The target is a type II toxin-antitoxin system mRNA interferase toxin of the RelE/StbE family, from Candidatus Collierbacteria.

Target sequence: MEIEYPKRFLKAVRNLPLSEQLLLSQKIEIFKNNPQDPKLKTHQLTGKLKHIHSFSLTHSKRVLFVINDSKYIFIAVGSHDQVYR

Starting antibody Fv, with heavy (HC) and light (LC) chains each numbered sequentially: VH: EVQLVESGGGLVQPGGSLRLSCAASGFSILSAEIHWVRQSPGKGLEWVARIVPVDGDIRYADSVKGRFTISADTSKNTAYLQMNSLRAEDTAIYYCSRKIIVEKLALDYWGQGTLVTVSS VL: DIQMTQSPILLSASVGDRVTITCRASQDISLLLAWYQQRTNGSPRLLIYSASRLYSGVPSRFSGSRSGTDFTLTISSLQPEDEADYYCQQDYSDRLTFGAGTKVEIK

Predicted structure:
Amino acid sequence: MEIEYPKRFLKAVRNLPLSEQLLLSQKIEIFKNNPQDPKLKTHQLTGKLKHIHSFSLTHSKRVLFVINDSKYIFIAVGSHDQVYR
Amino acid sequence: EVQLVESGGGLVQPGGSLRLSCAASGFSILSAEIHWVRQSPGKGLEWVARIVPVDGDIRYADSVKGRFTISADTSKNTAYLQMNSLRAEDTAIYYCSRKIIVEKLALDYWGQGTLVTVSS
Amino acid sequence: DIQMTQSPILLSASVGDRVTITCRASQDISLLLAWYQQRTNGSPRLLIYSASRLYSGVPSRFSGSRSGTDFTLTISSLQPEDEADYYCQQDYSDRLTFGAGTKVEIK
């Protein structure tokens, strides 16, 4: 499995509290094993954003990603307001 | 393949200066923290400094703060350690190493090291 | 700074022995502890991260565990190539610190 972390995503990760950065690393290990693992609550967005997928980081924060040619590109992390721009 | 190559070590007098380089290949330093760690016979491994090139965040050990400056040039995929006001206790092998920001894998790749000798 | 107290300083064992090295942090560091191997004339090599996670390419005879602020590296069956220095390192604070090291010798 190939995952890409663009500069914008890396900066967003750096802005997370340390506890959430650690949780993200754990969630990414789960994701690498199975992107559809129930612990992730992965779902595809709707409407104009139907090419974007989301998984849970915390109750209030999510990771957004797209799939391109079997590569996963992590594009955003944060609250709903922070990730929908 | 991931590689880190240190260079710039040598013999220098107390009070002198050296600039170390850490050339990275096989990954972008924007994805990582770049760390300098030194090793001397009397002290084992001692962390010196690190830079996070993507946001410019920098940290130093107290033993080097004010004398050493860490920097990065992302266009060359290279980190640097400018060492000023060198002392005998700075004599060590200096390693650069990386820590990937997202995956928290600790210092997973280390260079071969470059020797700095501070002696009269 | 967080102090990492590593023991023993020197350990002598035979091939096939179970070897245990311990490291105690001066405060809580969560799971943010790594173990490194350094062979003579070599650079440090990551073995274990997050206290118990085996790094890719590291033999499964290496394992790590945590009890509070006490951390353990175990080699289940010592091999000749495991003769090396071993270091723990905390990654909880922005200022990384290492244990003083444990030399493992083959009898």

All structures and binding outcomes here are computed predictions, and none has been measured.

## Design 1: HC 101 and LC 92

Proline goes in place of HC Ile101, which rests against target Arg14, and valine in place of LC Tyr92, which grazes target Leu18. The variant shows much poorer predicted binding than its parent, the starting Fv. Val92 keeps the faint contact, but Pro101 has no lasting one. Lost packing on Arg14 is a likely cause, though neither edit is tested alone.

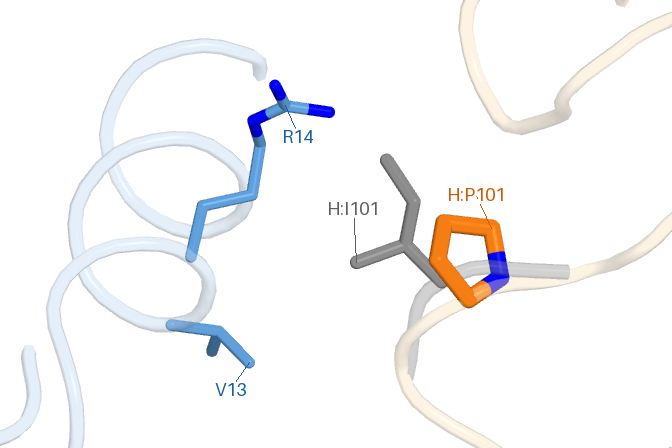
Proline (orange) in place of HC Ile101 (gray), with target Val13 and Arg14 in blue. Dashes in these pictures mark polar contacts in a single prediction; the description keeps to bonds found in a majority of the models.

## Design 2: HC 102 and 104

This design has leucine in place of HC Val102, which sits against target Tyr5 and Phe9, and glutamine in place of HC Lys104, which hydrogen-bonds to target Gln21 and touches Ser25. As modelled, the binder underperforms the parent by a wide margin and cannot be placed reliably. Leucine may crowd the aromatic patch, but either edit could be responsible.

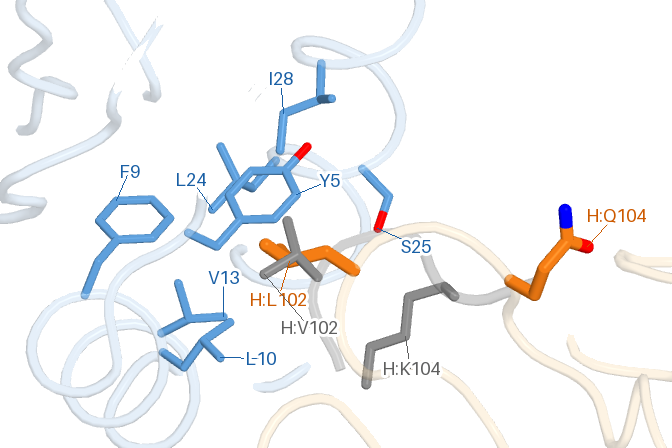
Leucine at HC 102 and glutamine at HC 104, with target Tyr5, Phe9, Leu24 and Ser25.

## Design 3: LC 49 and 53

Asparagine in place of LC Tyr49 and aspartate in place of LC Arg53 alter two partners of target Glu29, which supply a hydrogen bond and a salt bridge respectively. The sequence containing both is predicted to bind far more loosely than the parent. Its pose is uncertain, but aspartate would probably repel Glu29, and asparagine may not reach it.

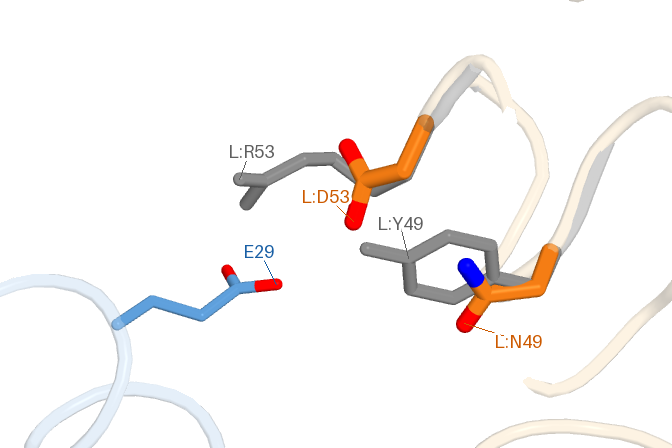
Asparagine at LC 49 and aspartate at LC 53, overlaid on the parent's pose with target Glu29.

## Design 4: HC 52 and 102

The edits are tyrosine in place of HC Val52, which leans on target Arg14, and asparagine in place of HC Val102, beside target Tyr5 and Phe9. Per the model, binding moves sharply downward from the parent, and no dependable structure emerges. Extra bulk near Arg14 and a polar amide against aromatic rings are both plausible costs.

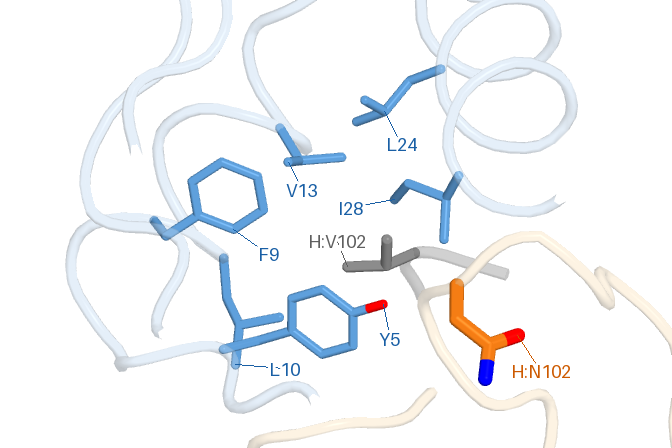
Asparagine at HC 102, overlaid on the parent's pose among target Tyr5, Phe9, Leu24 and Ile28.

## Design 5: HC 55

Glutamate in place of HC Asp55 lengthens a side chain that forms a salt bridge with target Arg14. The predicted effect on binding is strongly detrimental relative to the parent, and the new contacts cannot be assigned. Since the charge is unchanged, this position seems to depend on aspartate's shorter reach or on the loop shape it supports.

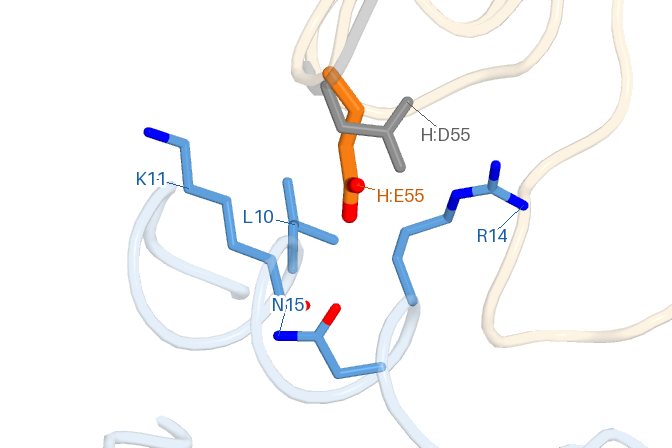
Glutamate at HC 55, set on the parent's pose with target Lys11, Arg14 and Asn15.

## Design 6: HC 103

Asparagine goes in place of HC Glu103, which hydrogen-bonds to target Tyr5 and forms a salt bridge with target Lys32. Of the two, parent and variant, the better predicted binder is by far the parent. The variant has no trustworthy pose. Neutral asparagine cannot keep the salt bridge and is probably too short to find compensating contacts.

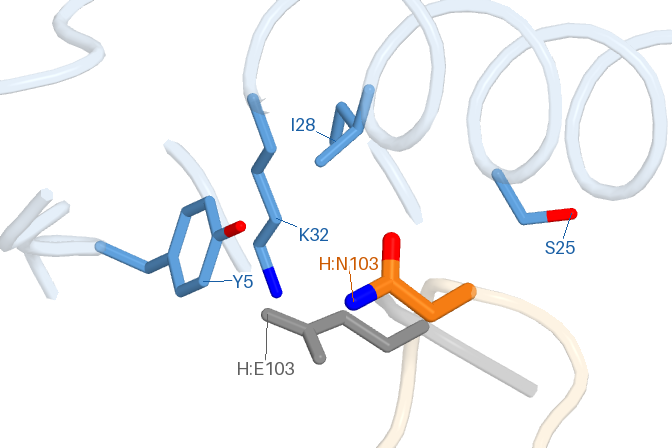
Asparagine at HC 103, set on the parent's pose with target Tyr5, Ile28 and Lys32.

## Design 7: HC 55 and 103

Here glutamine stands in place of HC Asp55, the partner of target Arg14, and valine in place of HC Glu103, the partner of target Tyr5 and Lys32. The variant shows far poorer computed binding than the parent, with its placement unresolved. Removing two salt bridges is the likely reason, though their shares cannot be separated.

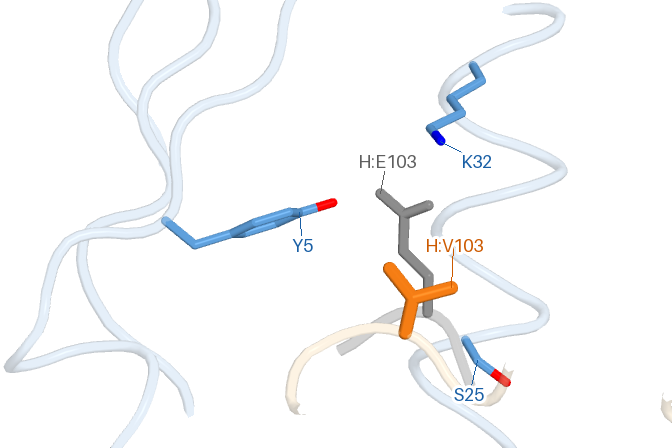
Valine at HC 103, overlaid on the parent's pose with target Tyr5, Ser25 and Lys32.

## Design 8: HC 103

Methionine in place of HC Glu103 puts a long, nonpolar side chain where the acid meets target Tyr5 and Lys32. In the prediction, the binder performs about like the parent, and the edit is not kept. Met103 lies against target Ile28 and Glu29, while HC Glu33 gains a salt bridge to target Arg14. These contacts may offset the lost polar bonds. Taken with the asparagine result, this suggests that reach matters more than charge here.

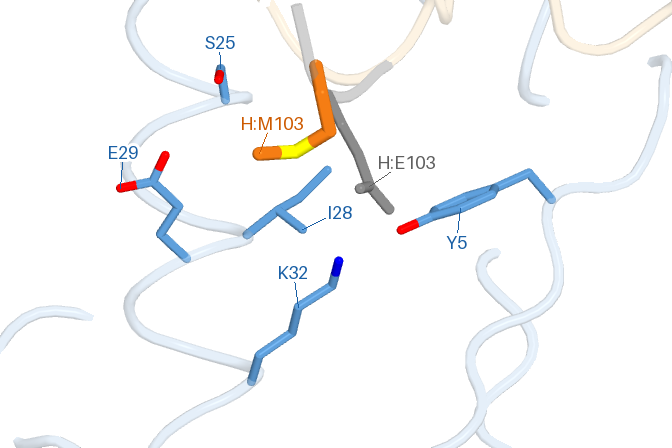
Methionine at HC 103, with target Tyr5, Ile28, Glu29 and Lys32.

## Design 9: HC 102 and LC 53

Histidine goes in place of HC Val102, which contacts target Tyr5 and Phe9, and lysine in place of LC Arg53, which pairs with target Glu29. The sequence containing them is expected to bind much more loosely than the parent, and its contacts are uncertain. Histidine may fit the hydrophobic patch poorly, and lysine keeps arginine's charge without its hydrogen-bonding geometry.

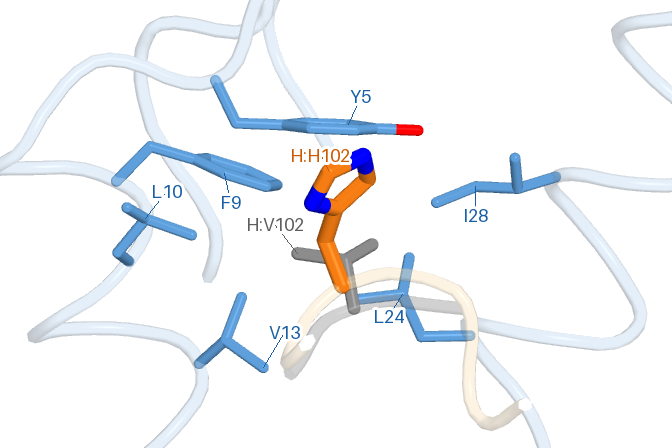
Histidine at HC 102, set on the parent's pose among target Tyr5, Phe9, Val13 and Leu24.

## Design 10: HC 54 and 101

This design puts glutamate in place of HC Val54, which lies along target Lys7 and Lys11, and valine in place of HC Ile101, against target Arg14. Per the model, binding falls far below the parent's, leaving no reliable pose. An acid looks complementary to the lysines, but their hydrocarbon stems may be the surface that counts. Trimming Ile101 may also cost packing.

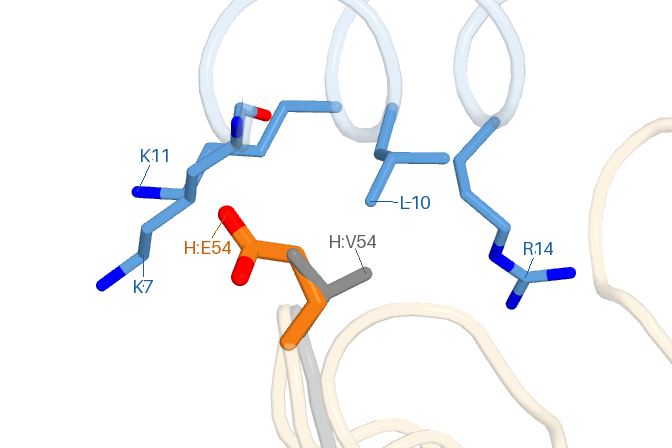
Glutamate at HC 54, overlaid on the parent's pose with target Lys7, Leu10, Lys11 and Arg14.

## Design 11: HC 31 and 102

The edits are tryptophan in place of HC Ser31, which just brushes target Leu10, and isoleucine in place of HC Val102, against target Tyr5 and Phe9. Their modelled effect on the parent's binding is severely detrimental, and the complex is poorly defined. Both add bulk, so crowding at either site could explain the loss.

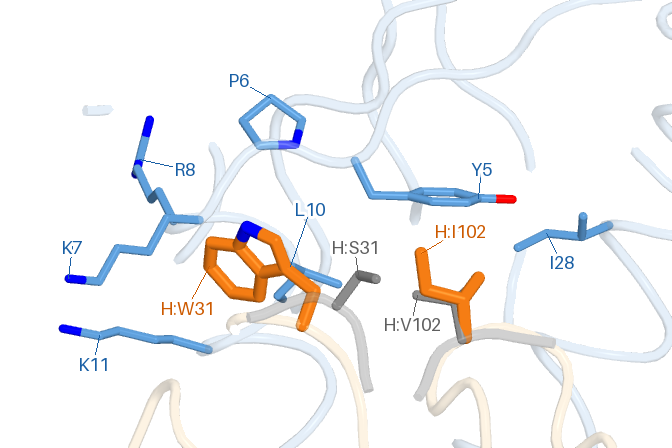
Tryptophan at HC 31 and isoleucine at HC 102, set on the parent's pose with target Tyr5, Lys7, Leu10 and Ile28.

## Design 12: LC 91

Leucine goes in place of LC Asp91, which has no consistent contact with the target. Between parent and variant, the better predicted binder is the variant, which becomes the new parent.

Leu91 only skims target Leu18. Elsewhere, HC Glu33 gains a salt bridge to target Arg14, and HC Glu103 settles against target Tyr5. HC Lys104 loses its hydrogen bond to target Gln21 and its packing on Ser25, and now lies near target Lys32. Leucine's own contact explains little, so the benefit may come indirectly from repositioned loops.

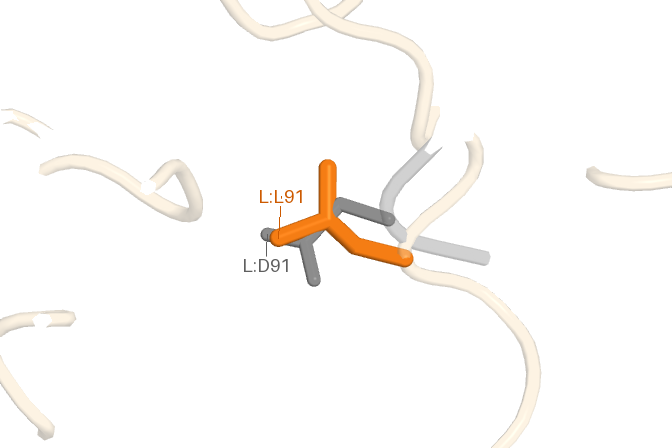
Leucine in place of LC Asp91, with no target residue near enough to be drawn.

## Design 13: HC 55 and LC 49

Tryptophan stands in place of HC Asp55, which pairs with target Arg14, and lysine in place of LC Tyr49, which touches and hydrogen-bonds to target Glu29. The variant shows much poorer predicted binding than the parent. Lys49 forms a salt bridge with Glu29 and Trp55 rests on Arg14, but Arg14 loses its salt bridges to HC 55 and HC Glu33 and its contact with HC Val52. That disruption probably outweighs the new contacts.

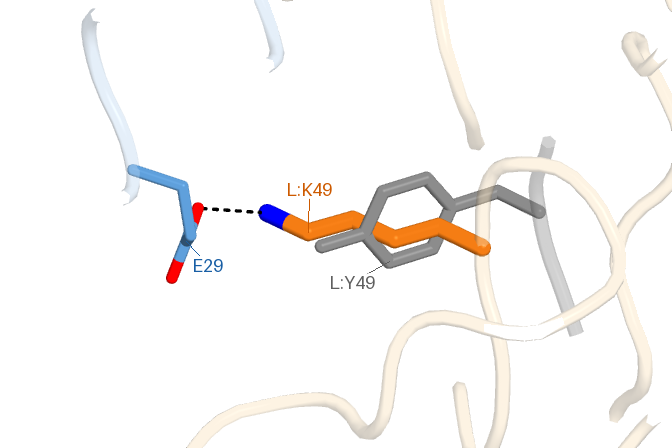
Lysine in place of LC Tyr49, with target Glu29.

## Design 14: HC 104

Tyrosine goes in place of HC Lys104, which in this parent sits close to target Lys32. As modelled, the binder outperforms the parent, and the edit is carried forward. Tyr104 makes a backbone hydrogen bond with target Ser25, while HC Glu103 gives up its own to that residue. With one bond traded for another, relief of the repulsion between the lysines is the likelier explanation.

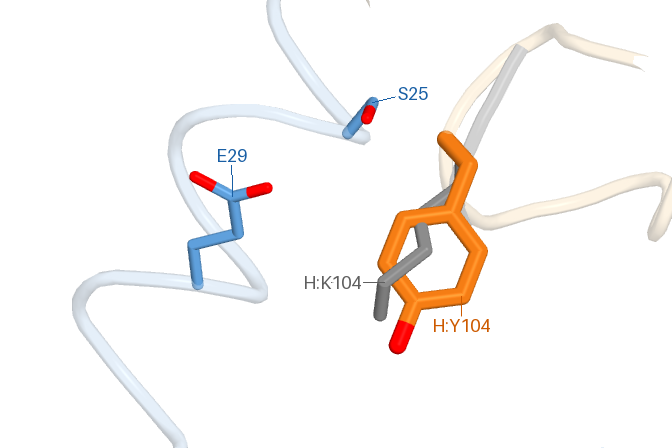
Tyrosine in place of HC Lys104, with target Ser25 and Glu29.

## Design 15: HC 99 and 100

Arginine in place of HC Lys99 and proline in place of HC Ile100 change two CDR-H3 residues that make no sustained target contact. The sequence containing both is predicted to bind more tightly than the parent, and replaces it. Arg99 only grazes target Gln21, and Pro100 still lacks a stable contact, so direct interactions hardly account for the gain. Proline may stiffen the loop in a useful shape, but neither edit can be credited alone.

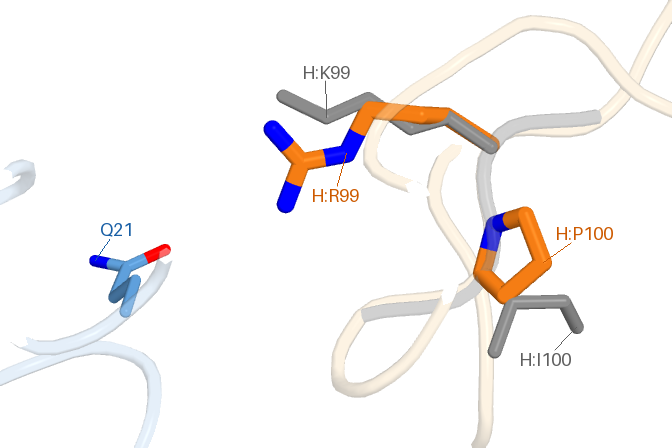
Arginine at HC 99 and proline at HC 100, with target Gln21.

## Design 16: HC 104

Asparagine goes in place of HC Tyr104, which has a backbone hydrogen bond with target Ser25. Per the model, binding moves neither up nor down appreciably, and the parent stays. Asn104 makes only slight contact with Ser25, HC Glu103 recovers its backbone bond there, and HC Val102 loses its packing against target Leu24. The ring appears dispensable, which supports the idea that removing lysine's charge is what helps.

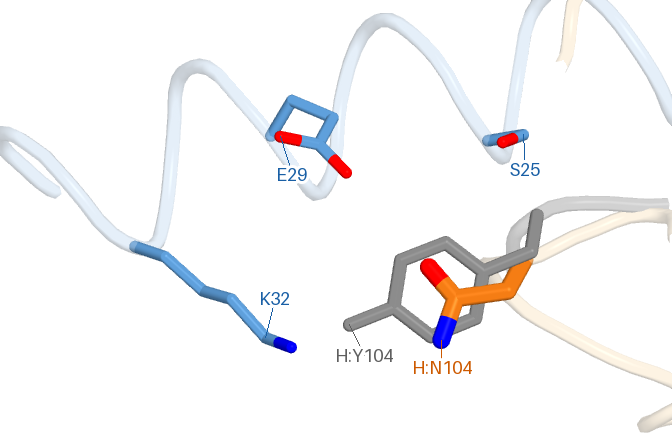
Asparagine in place of HC Tyr104, with target Ser25, Glu29 and Lys32.

## The final design and what the target favors

The best overall is design 15, with far better predicted binding than the starting Fv and a confidently modelled interface. It carries leucine in place of LC Asp91, arginine in place of HC Lys99, proline in place of HC Ile100 and tyrosine in place of HC Lys104.

Final sequence: VH: EVQLVESGGGLVQPGGSLRLSCAASGFSILSAEIHWVRQSPGKGLEWVARIVPVDGDIRYADSVKGRFTISADTSKNTAYLQMNSLRAEDTAIYYCSRRPIVEYLALDYWGQGTLVTVSS VL: DIQMTQSPILLSASVGDRVTITCRASQDISLLLAWYQQRTNGSPRLLIYSASRLYSGVPSRFSGSRSGTDFTLTISSLQPEDEADYYCQQLYSDRLTFGAGTKVEIK

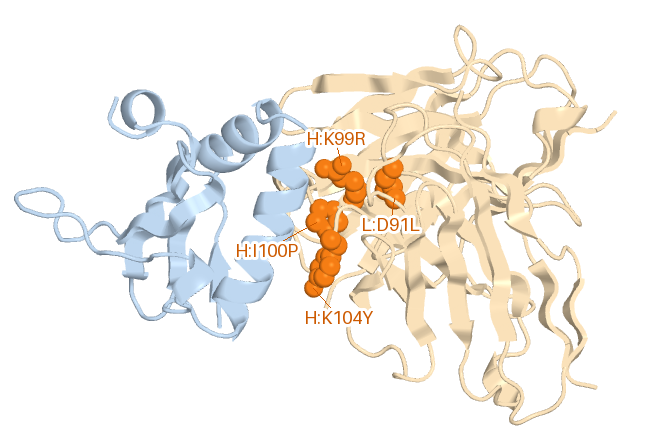
The whole final complex, with the target in pale blue, the binder in pale orange and the side chains changed from the start as orange spheres.

The predictions favor a binder that surrounds target Arg14 with acids and aliphatic side chains. HC Glu33, Asp55 and Asp57 form the salt bridges, despite the like charge of HC Arg50 nearby, while HC Val52 and Ile101 supply packing. Alongside them, HC Val54 covers target Lys7 and Lys11.

Target Tyr5, Phe9 and Leu24 appear to prefer a small hydrophobic residue at HC 102. Every design replacing that valine fares much worse, although each includes a second edit. HC 103 suits a long side chain, either glutamate or methionine, and HC 104 a neutral one once LC Leu91 is present. Target Glu29 is matched by a hydrogen-bond donor and a positive charge, LC Tyr49 and Arg53. Target Leu18 and Leu22 take hydrophobic cover from LC Leu31, Leu32 and Tyr92 and from HC Leu105.

The predictions argue most directly against lengthening HC Asp55, shortening HC Glu103 to asparagine, or leaving a positive charge near target Lys32. Paired edits also caution against an acid facing target Glu29 and against bulky rings around Arg14. They favor preserving the main contacts and adjusting the residues that border them, at LC 91, HC 104 and the HC 99 and 100 pair.